The target is the protein component of ribonuclease P from Bacillales: MKRTYRLRNRRDFASVFKYGKSTANRYFVLYVLNKREEGSVRIGISVSKKVAKRAVDRNRVKRLVKEVVRQWIGQLPDGVDLIIIARKAAVGLNYRQTEQQLVHVFKKARLDVRDSDAPKR

The starting design is a 71-residue minibinder: SNVPPAKLEDILDVVEDLIDNGSSPEEMVQMVFEIFDSPEQREQMAEVARGDGTENADRFLVALLRKMAQQ

Here is the predicted structure of the unmutated complex.
Amino acid sequence: MKRTYRLRNRRDFASVFKYGKSTANRYFVLYVLNKREEGSVRIGISVSKKVAKRAVDRNRVKRLVKEVVRQWIGQLPDGVDLIIIARKAAVGLNYRQTEQQLVHVFKKARLDVRDSDAPKR
Amino acid sequence: SNVPPAKLEDILDVVEDLIDNGSSPEEMVQMVFEIFDSPEQREQMAEVARGDGTENADRFLVALLRKMAQQ
């Protein structure tokens, strides 16, 4: 995921928590802030030690989420900041399962995204 | 008024992850103060966040935020 799509500084995280709306499923929590301004979508991804004790496990979940979101980032509206928080159930999901659960929580938040049109096989 | 407990847990998860990936505990305290802007909440967090060392500051912040979620 390109740096221009990454939510990075503390003030932006704070604004999403303070003013954004949350949606969740069993695997992920999604906070959404519509800033009503132009600019690319920005996304923060969090996997805490409460979710997985080992850094390698947390990094795997974060990598899978980043890769899934990279496939759809062009479908997301401009001027929106997002925070994706993994829940414990997300540990151990493969790429397809991670994608399915992210599609589900994004649609629940009214951010329609489509599964990748990856070739069969 | 009170902060919903689920929101507080989400904030704590993000704070812990950001500190684990190199953010300073001081920056995380500043982030929490921007989210919780009542005078009473800020005063409580400021007292806890002035604890000893970065690891202690992390744990104090987490404990403070959880107490605020239960009010």
């Amino acid at each position: 995921m390109k740096r221009t799509y990454r939510l990075r500084n503390r003030r932006d995280f704070a604004s999403v928590f303070k003013y954004g709306k949350s949606t969740a499923n069993r695997y992920f929590v999604l906070y959404v802030l519509n800033k009503r301004e132009e600019g690319s979508v920005r996304i923060g991804i969090s996997v805490s030690k409460k979710v997985a004790k080992r850094a390698v496990d947390r990094n795997r979940v974060k990598r899978l989420v980043k890769e899934v979101v990279r496939q759809w980032i062009g479908q997301l509206p401009d001027g929106v900041d997002l925070i994706i928080i993994a829940r414990k159930a997300a540990v151990g999901l493969n790429y397809r399962q991670t994608e399915q659960q992210l599609v589900h929580v994004f649609k629940k938040a009214r951010l329609d995204v489509r599964d990748s049109d990856a070739p069969k096989r | 008024s009170n902060v919903p407990p689920a929101k507080l847990e989400d904030i704590l998860d993000v704070v812990e992850d950001l500190i684990d990936n190199g953010s300073s505990p001081e920056e995380m305290v500043q982030m929490v103060f921007e989210i919780f802007d009542s005078p009473e909440q800020r005063e409580q967090m400021a007292e806890v966040a002035r604890g000893d060392g970065t690891e202690n500051a992390d744990r104090f912040l987490v404990a403070l935020l959880r107490k605020m979620a239960q009010q």

The site combines a hydrophobic patch (target Phe13, Ala14, Phe17, Tyr31 and Ile85) with a basic rim (target Arg10, Lys18, Lys49, Lys50, Arg58 and Lys62). The binder's first two helices cover the patch and extend carboxylates toward the rim. All structures and outcomes here are computed predictions, with no assay behind them.

## Mutant 1

Carrying Asp20 to Thr and Glu27 to Ser, the binder is predicted to bind about as well as the incumbent, the best design so far. Thr20 gives up salt bridges to target Lys49 and Arg58, while binder Glu16 picks up Lys49, perhaps compensating. Position 27 only grazes target Arg10 either way. The starting design stays.

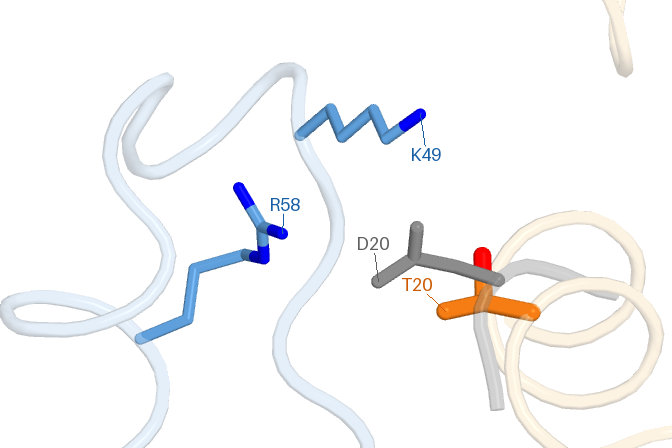
Asp20 to Thr beside target Lys49 and Arg58, with the old side chain gray, the new one orange and target residues blue. Throughout, dashed lines are the polar contacts of just the one model drawn; the text counts only contacts that most of the models share.

## Mutant 2

The predicted affinity with Asp13 to Leu, Val29 to Ala and Phe60 to Leu roughly equals the incumbent's. Leu13 trades a salt bridge to target Lys50 for packing against it, and still touches target Ser48. The other two positions make no lasting target contact. Nothing is carried forward.

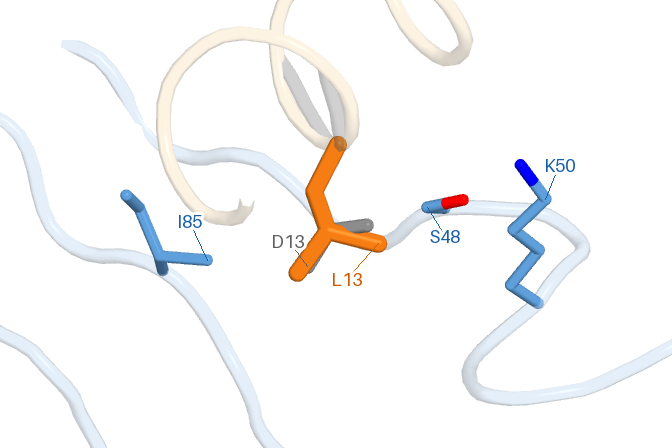
Asp13 to Leu with target Ser48, Lys50 and Ile85.

## Mutant 3

The Ile35 to Glu mutant's affinity is estimated to be higher than the incumbent's. The side chain leaves target Ala14, keeps Phe17 and reaches Lys18, whose charge plausibly suits a carboxylate. Elsewhere, binder Asp52 gains a salt bridge to target Lys50. This becomes the incumbent.

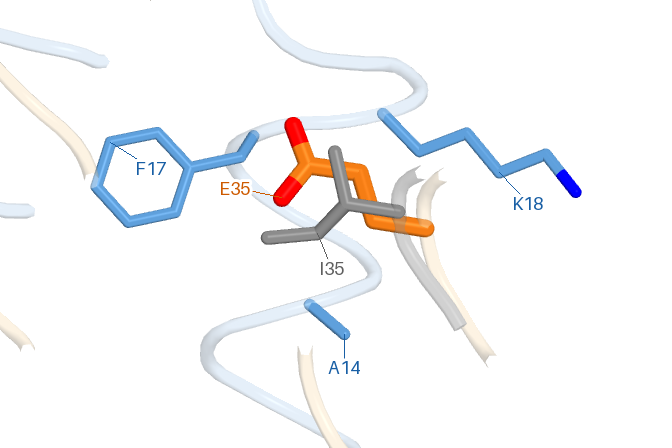
Ile35 to Glu with target Ala14, Phe17 and Lys18.

## Mutant 4

With Asp10 to Ala, predicted binding is severely impaired relative to the incumbent. Aspartate hydrogen-bonds to target Tyr31 and rests against Ile85; alanine merely touches Tyr31. That polar anchor beside the hydrophobic patch appears important.

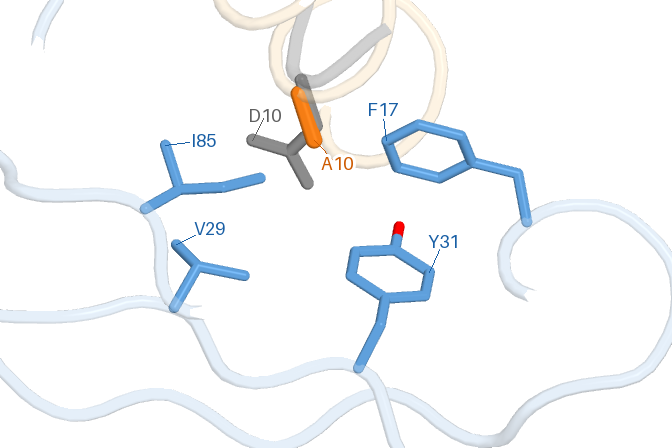
Asp10 to Ala with target Phe17, Val29, Tyr31 and Ile85.

## Mutant 5

The computed affinity with Asp13 to Tyr, Glu16 to Tyr and Asp17 to Ile trails the incumbent's by far, and the binder cannot be placed reliably. The edits remove carboxylates that paired with target Lys50 (from positions 13 and 16) and Lys62 (from 17). Lost charge and added bulk could both matter.

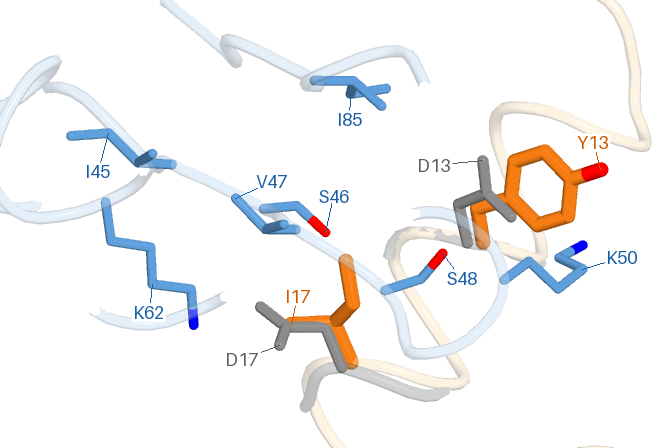
Asp13 to Tyr and Asp17 to Ile, laid onto the earlier design's pose, near target Ser46, Ser48, Lys50 and Lys62.

## Mutant 6

For Glu9 to Asp, Leu12 to Phe and Glu35 to Asp, estimated affinity is much lower than the incumbent's. The shorter Asp35 touches target Ala14 instead of Phe17 and Lys18, and binder Asp37 loses its salt bridge to that lysine. Positions 9 and 12 hardly engage the target, but cannot be cleared of blame.

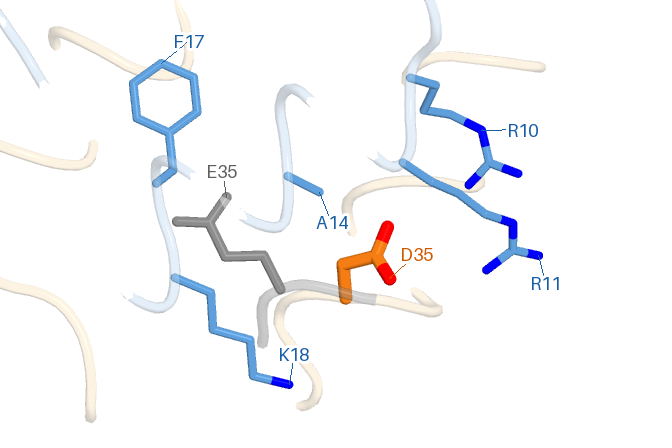
Glu35 to Asp with target Ala14, Phe17 and Lys18.

## Mutant 7

Carrying Met31 to Gln, the binder is predicted to be greatly impaired. Methionine lies against target Arg10 and Ala14. Glutamine touches more, even hydrogen-bonding to the backbone of target Arg10 and Arg11, but binder Gln30 and Glu34 lose contacts with Arg10. The amide may unsettle its neighbours.

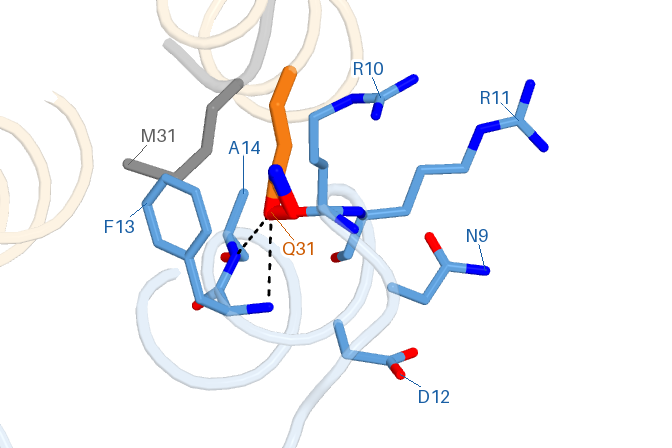
Met31 to Gln with target Arg10, Arg11, Phe13 and Ala14.

## Mutant 8

The modelled affinity conferred by Val14 to Ala falls far short of the incumbent's. Valine nests among target Phe13, Phe17 and Ile85, whereas alanine reaches only Phe17. The likely cost is a cavity in the hydrophobic centre, which new hydrogen bonds elsewhere do not offset.

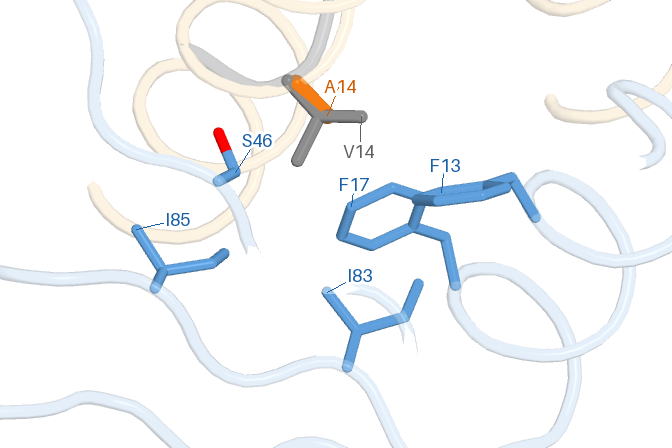
Val14 to Ala with target Phe13, Phe17 and Ile85.

## Mutant 9

With Glu27 to Arg and Glu34 to Ser, estimated affinity is far below the incumbent's. Ser34 forfeits salt bridges to target Arg10 and Arg11, and Arg27 barely reaches Arg10, where glutamate now sits closely. Together they make this face more positive, probably a poor match for the arginines.

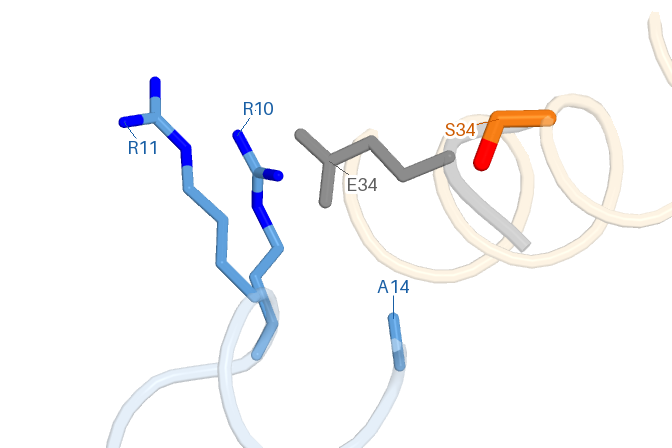
Glu34 to Ser with target Arg10, Arg11 and Ala14.

## Mutant 10

Carrying Ile11 to Val, Glu27 to Lys and Glu35 to Thr, the binder is impaired in predicted binding. Val11 and Thr35 both retain target Phe17, but Thr35 misses Lys18, and Lys27 only brushes target Arg10. Charge mismatch may again contribute, though no edit is isolated.

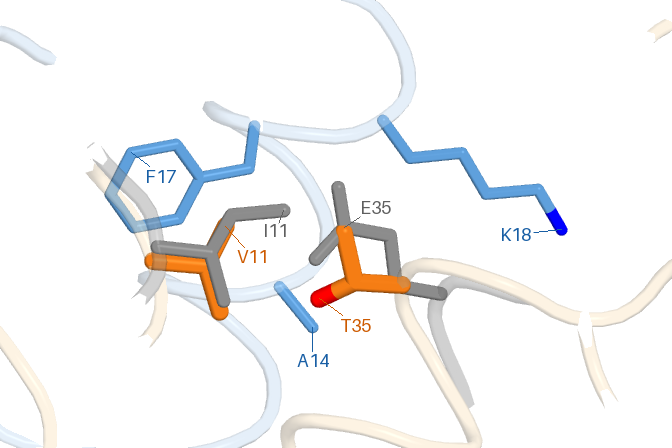
Glu35 to Thr and Ile11 to Val with target Ala14, Phe17 and Lys18.

## Mutant 11

The affinity expected from Met31 to Ile trails the incumbent's badly. Isoleucine keeps target Arg10 but loses Ala14, the binder shifts, and its Asp37 lets go of target Lys18. Since glutamine also fares poorly, the site seems to need a side chain both nonpolar and unbranched.

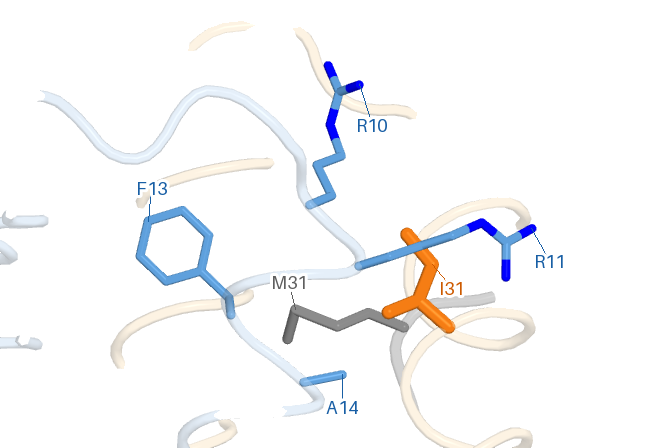
Met31 to Ile with target Arg10, Phe13 and Ala14.

## Mutant 12

For Asp13 to Leu with Leu18 to Arg, estimated affinity is higher than the incumbent's. Leu13 adds target Ile85 to its Ser48 and Lys50 contacts, extending the hydrophobic seam at the price of a salt bridge. Arg18 still lies against target Phe13 and adds a hydrogen bond to the Arg8 backbone. Binder Glu16 also engages target Ser48 and Lys49. Leu13 brought no predicted gain in mutant 2, but in different company, so credit stays shared. Both edits are carried forward.

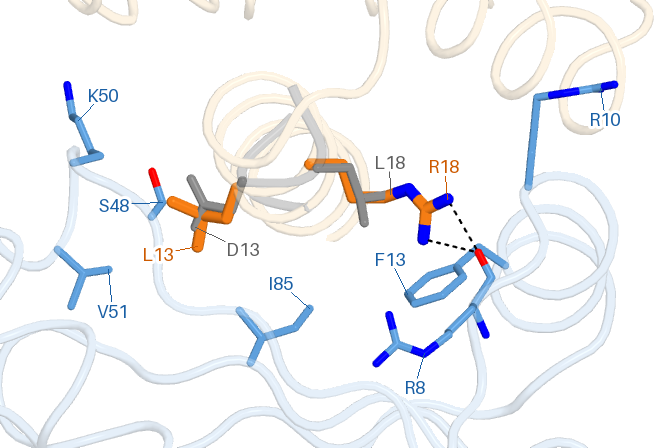
Asp13 to Leu and Leu18 to Arg with target Arg8, Phe13, Ser48, Lys50 and Ile85.

## Mutant 13

With Glu16 to Tyr, Arg18 to Val and Thr54 to Ala, predicted binding is severely impaired, and no dependable complex emerges. The replaced residues hydrogen-bonded to target Ser48 and the Lys49 backbone (Glu16), bonded to the Arg8 backbone (Arg18) and touched Lys50 (Thr54). Tyr16, shared with mutant 5, is suspect but unproven.

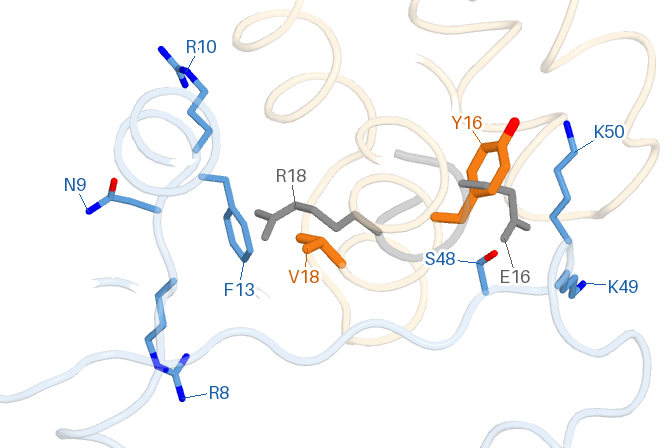
Glu16 to Tyr and Arg18 to Val near target Arg8, Phe13, Ser48 and Lys49.

## Mutant 14

The computed affinity with Leu13 to Ile, Asn21 to Phe and Gln30 to Arg lags far behind the incumbent's, and the binder's placement is uncertain. Branching at 13 could spoil the fit against target Ser48 and Ile85, Phe21 adds bulk near target Lys62, and Arg30 could repel target Arg10. These remain guesses.

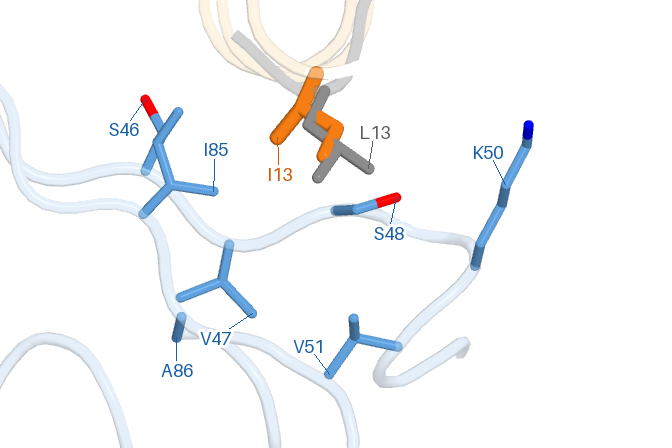
Leu13 to Ile near target Ser48, Lys50 and Ile85.

## Mutant 15

The Glu35 to Ile mutant's affinity is estimated to be much lower than the incumbent's. This reversal of mutant 3 regains target Ala14 and keeps Phe17 but drops Lys18, while binder Glu16 loses contacts with target Ser48 and Lys49. The local change hardly explains so large a fall.

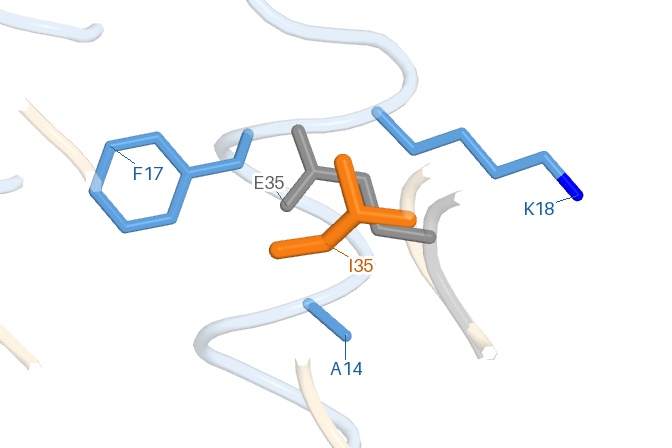
Glu35 to Ile with target Ala14, Phe17 and Lys18.

## Mutant 16

Carrying Glu35 to Ile, Phe36 to Leu and Asn56 to Glu, the binder is predicted to improve on the incumbent. Ile35 now spans target Ala14, Phe17 and Lys18. Glu56 forms a salt bridge with target Lys49, which asparagine only skimmed, and binder Asp52 regains target Lys50. Leu36 makes no persistent target contact. Given mutant 15, the gain depends on the edits at 36 or 56, or both. All three are kept.

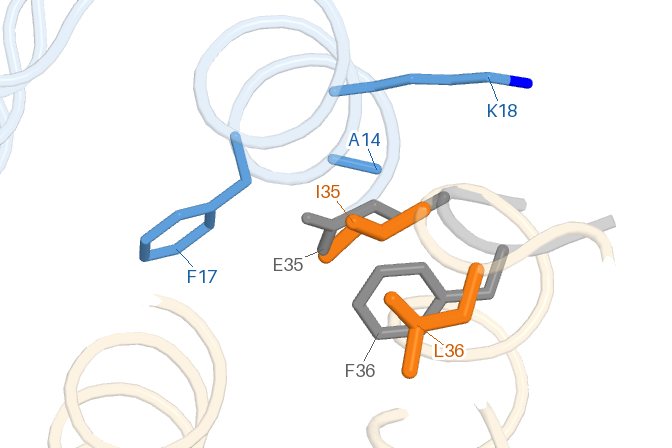
Glu35 to Ile and Phe36 to Leu with target Ala14, Phe17 and Lys18.

## What the target wants

Mutant 16 is the overall best, with a confidently modelled interface and far better predicted binding than the start: SNVPPAKLEDILLVVEDRIDNGSSPEEMVQMVFEILDSPEQREQMAEVARGDGTEEADRFLVALLRKMAQQ

Its net edits are Asp13 to Leu, Leu18 to Arg, Phe36 to Leu and Asn56 to Glu.

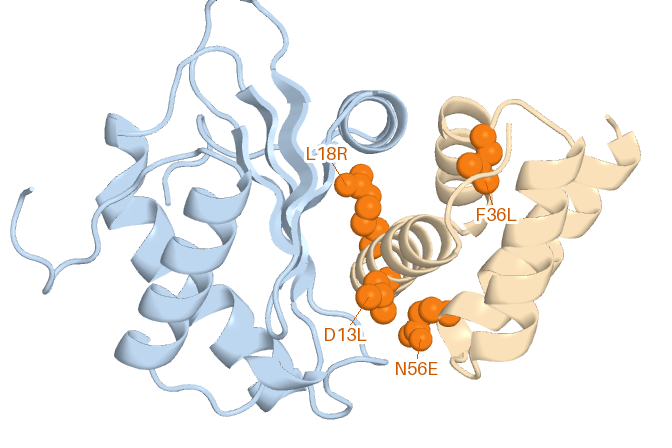
The final complex, target pale blue and binder pale orange, with side chains that differ from the start as orange spheres.

The predictions most clearly favor binder Asp10 bonded to target Tyr31, Val14 filling the hydrophobic patch, and flexible, nonpolar Met31 against target Arg10 and Ala14. Binder Leu13 and Arg18 are favored as a pair. Position 35 takes Glu or Ile depending on context, doing best when it reaches both target Phe17 and Lys18.

Around this centre, the predictions favor acids facing the basic rim: binder Asp17, Glu34, Asp37, Asp52 and Glu56, though none is tested alone, and Asp20 appears replaceable. They argue against shrinking binder residues 10 or 14 or putting Gln or Ile at 31 and, more tentatively, against tyrosine at 16 or positive charge at 27 and 30, opposite target Arg10.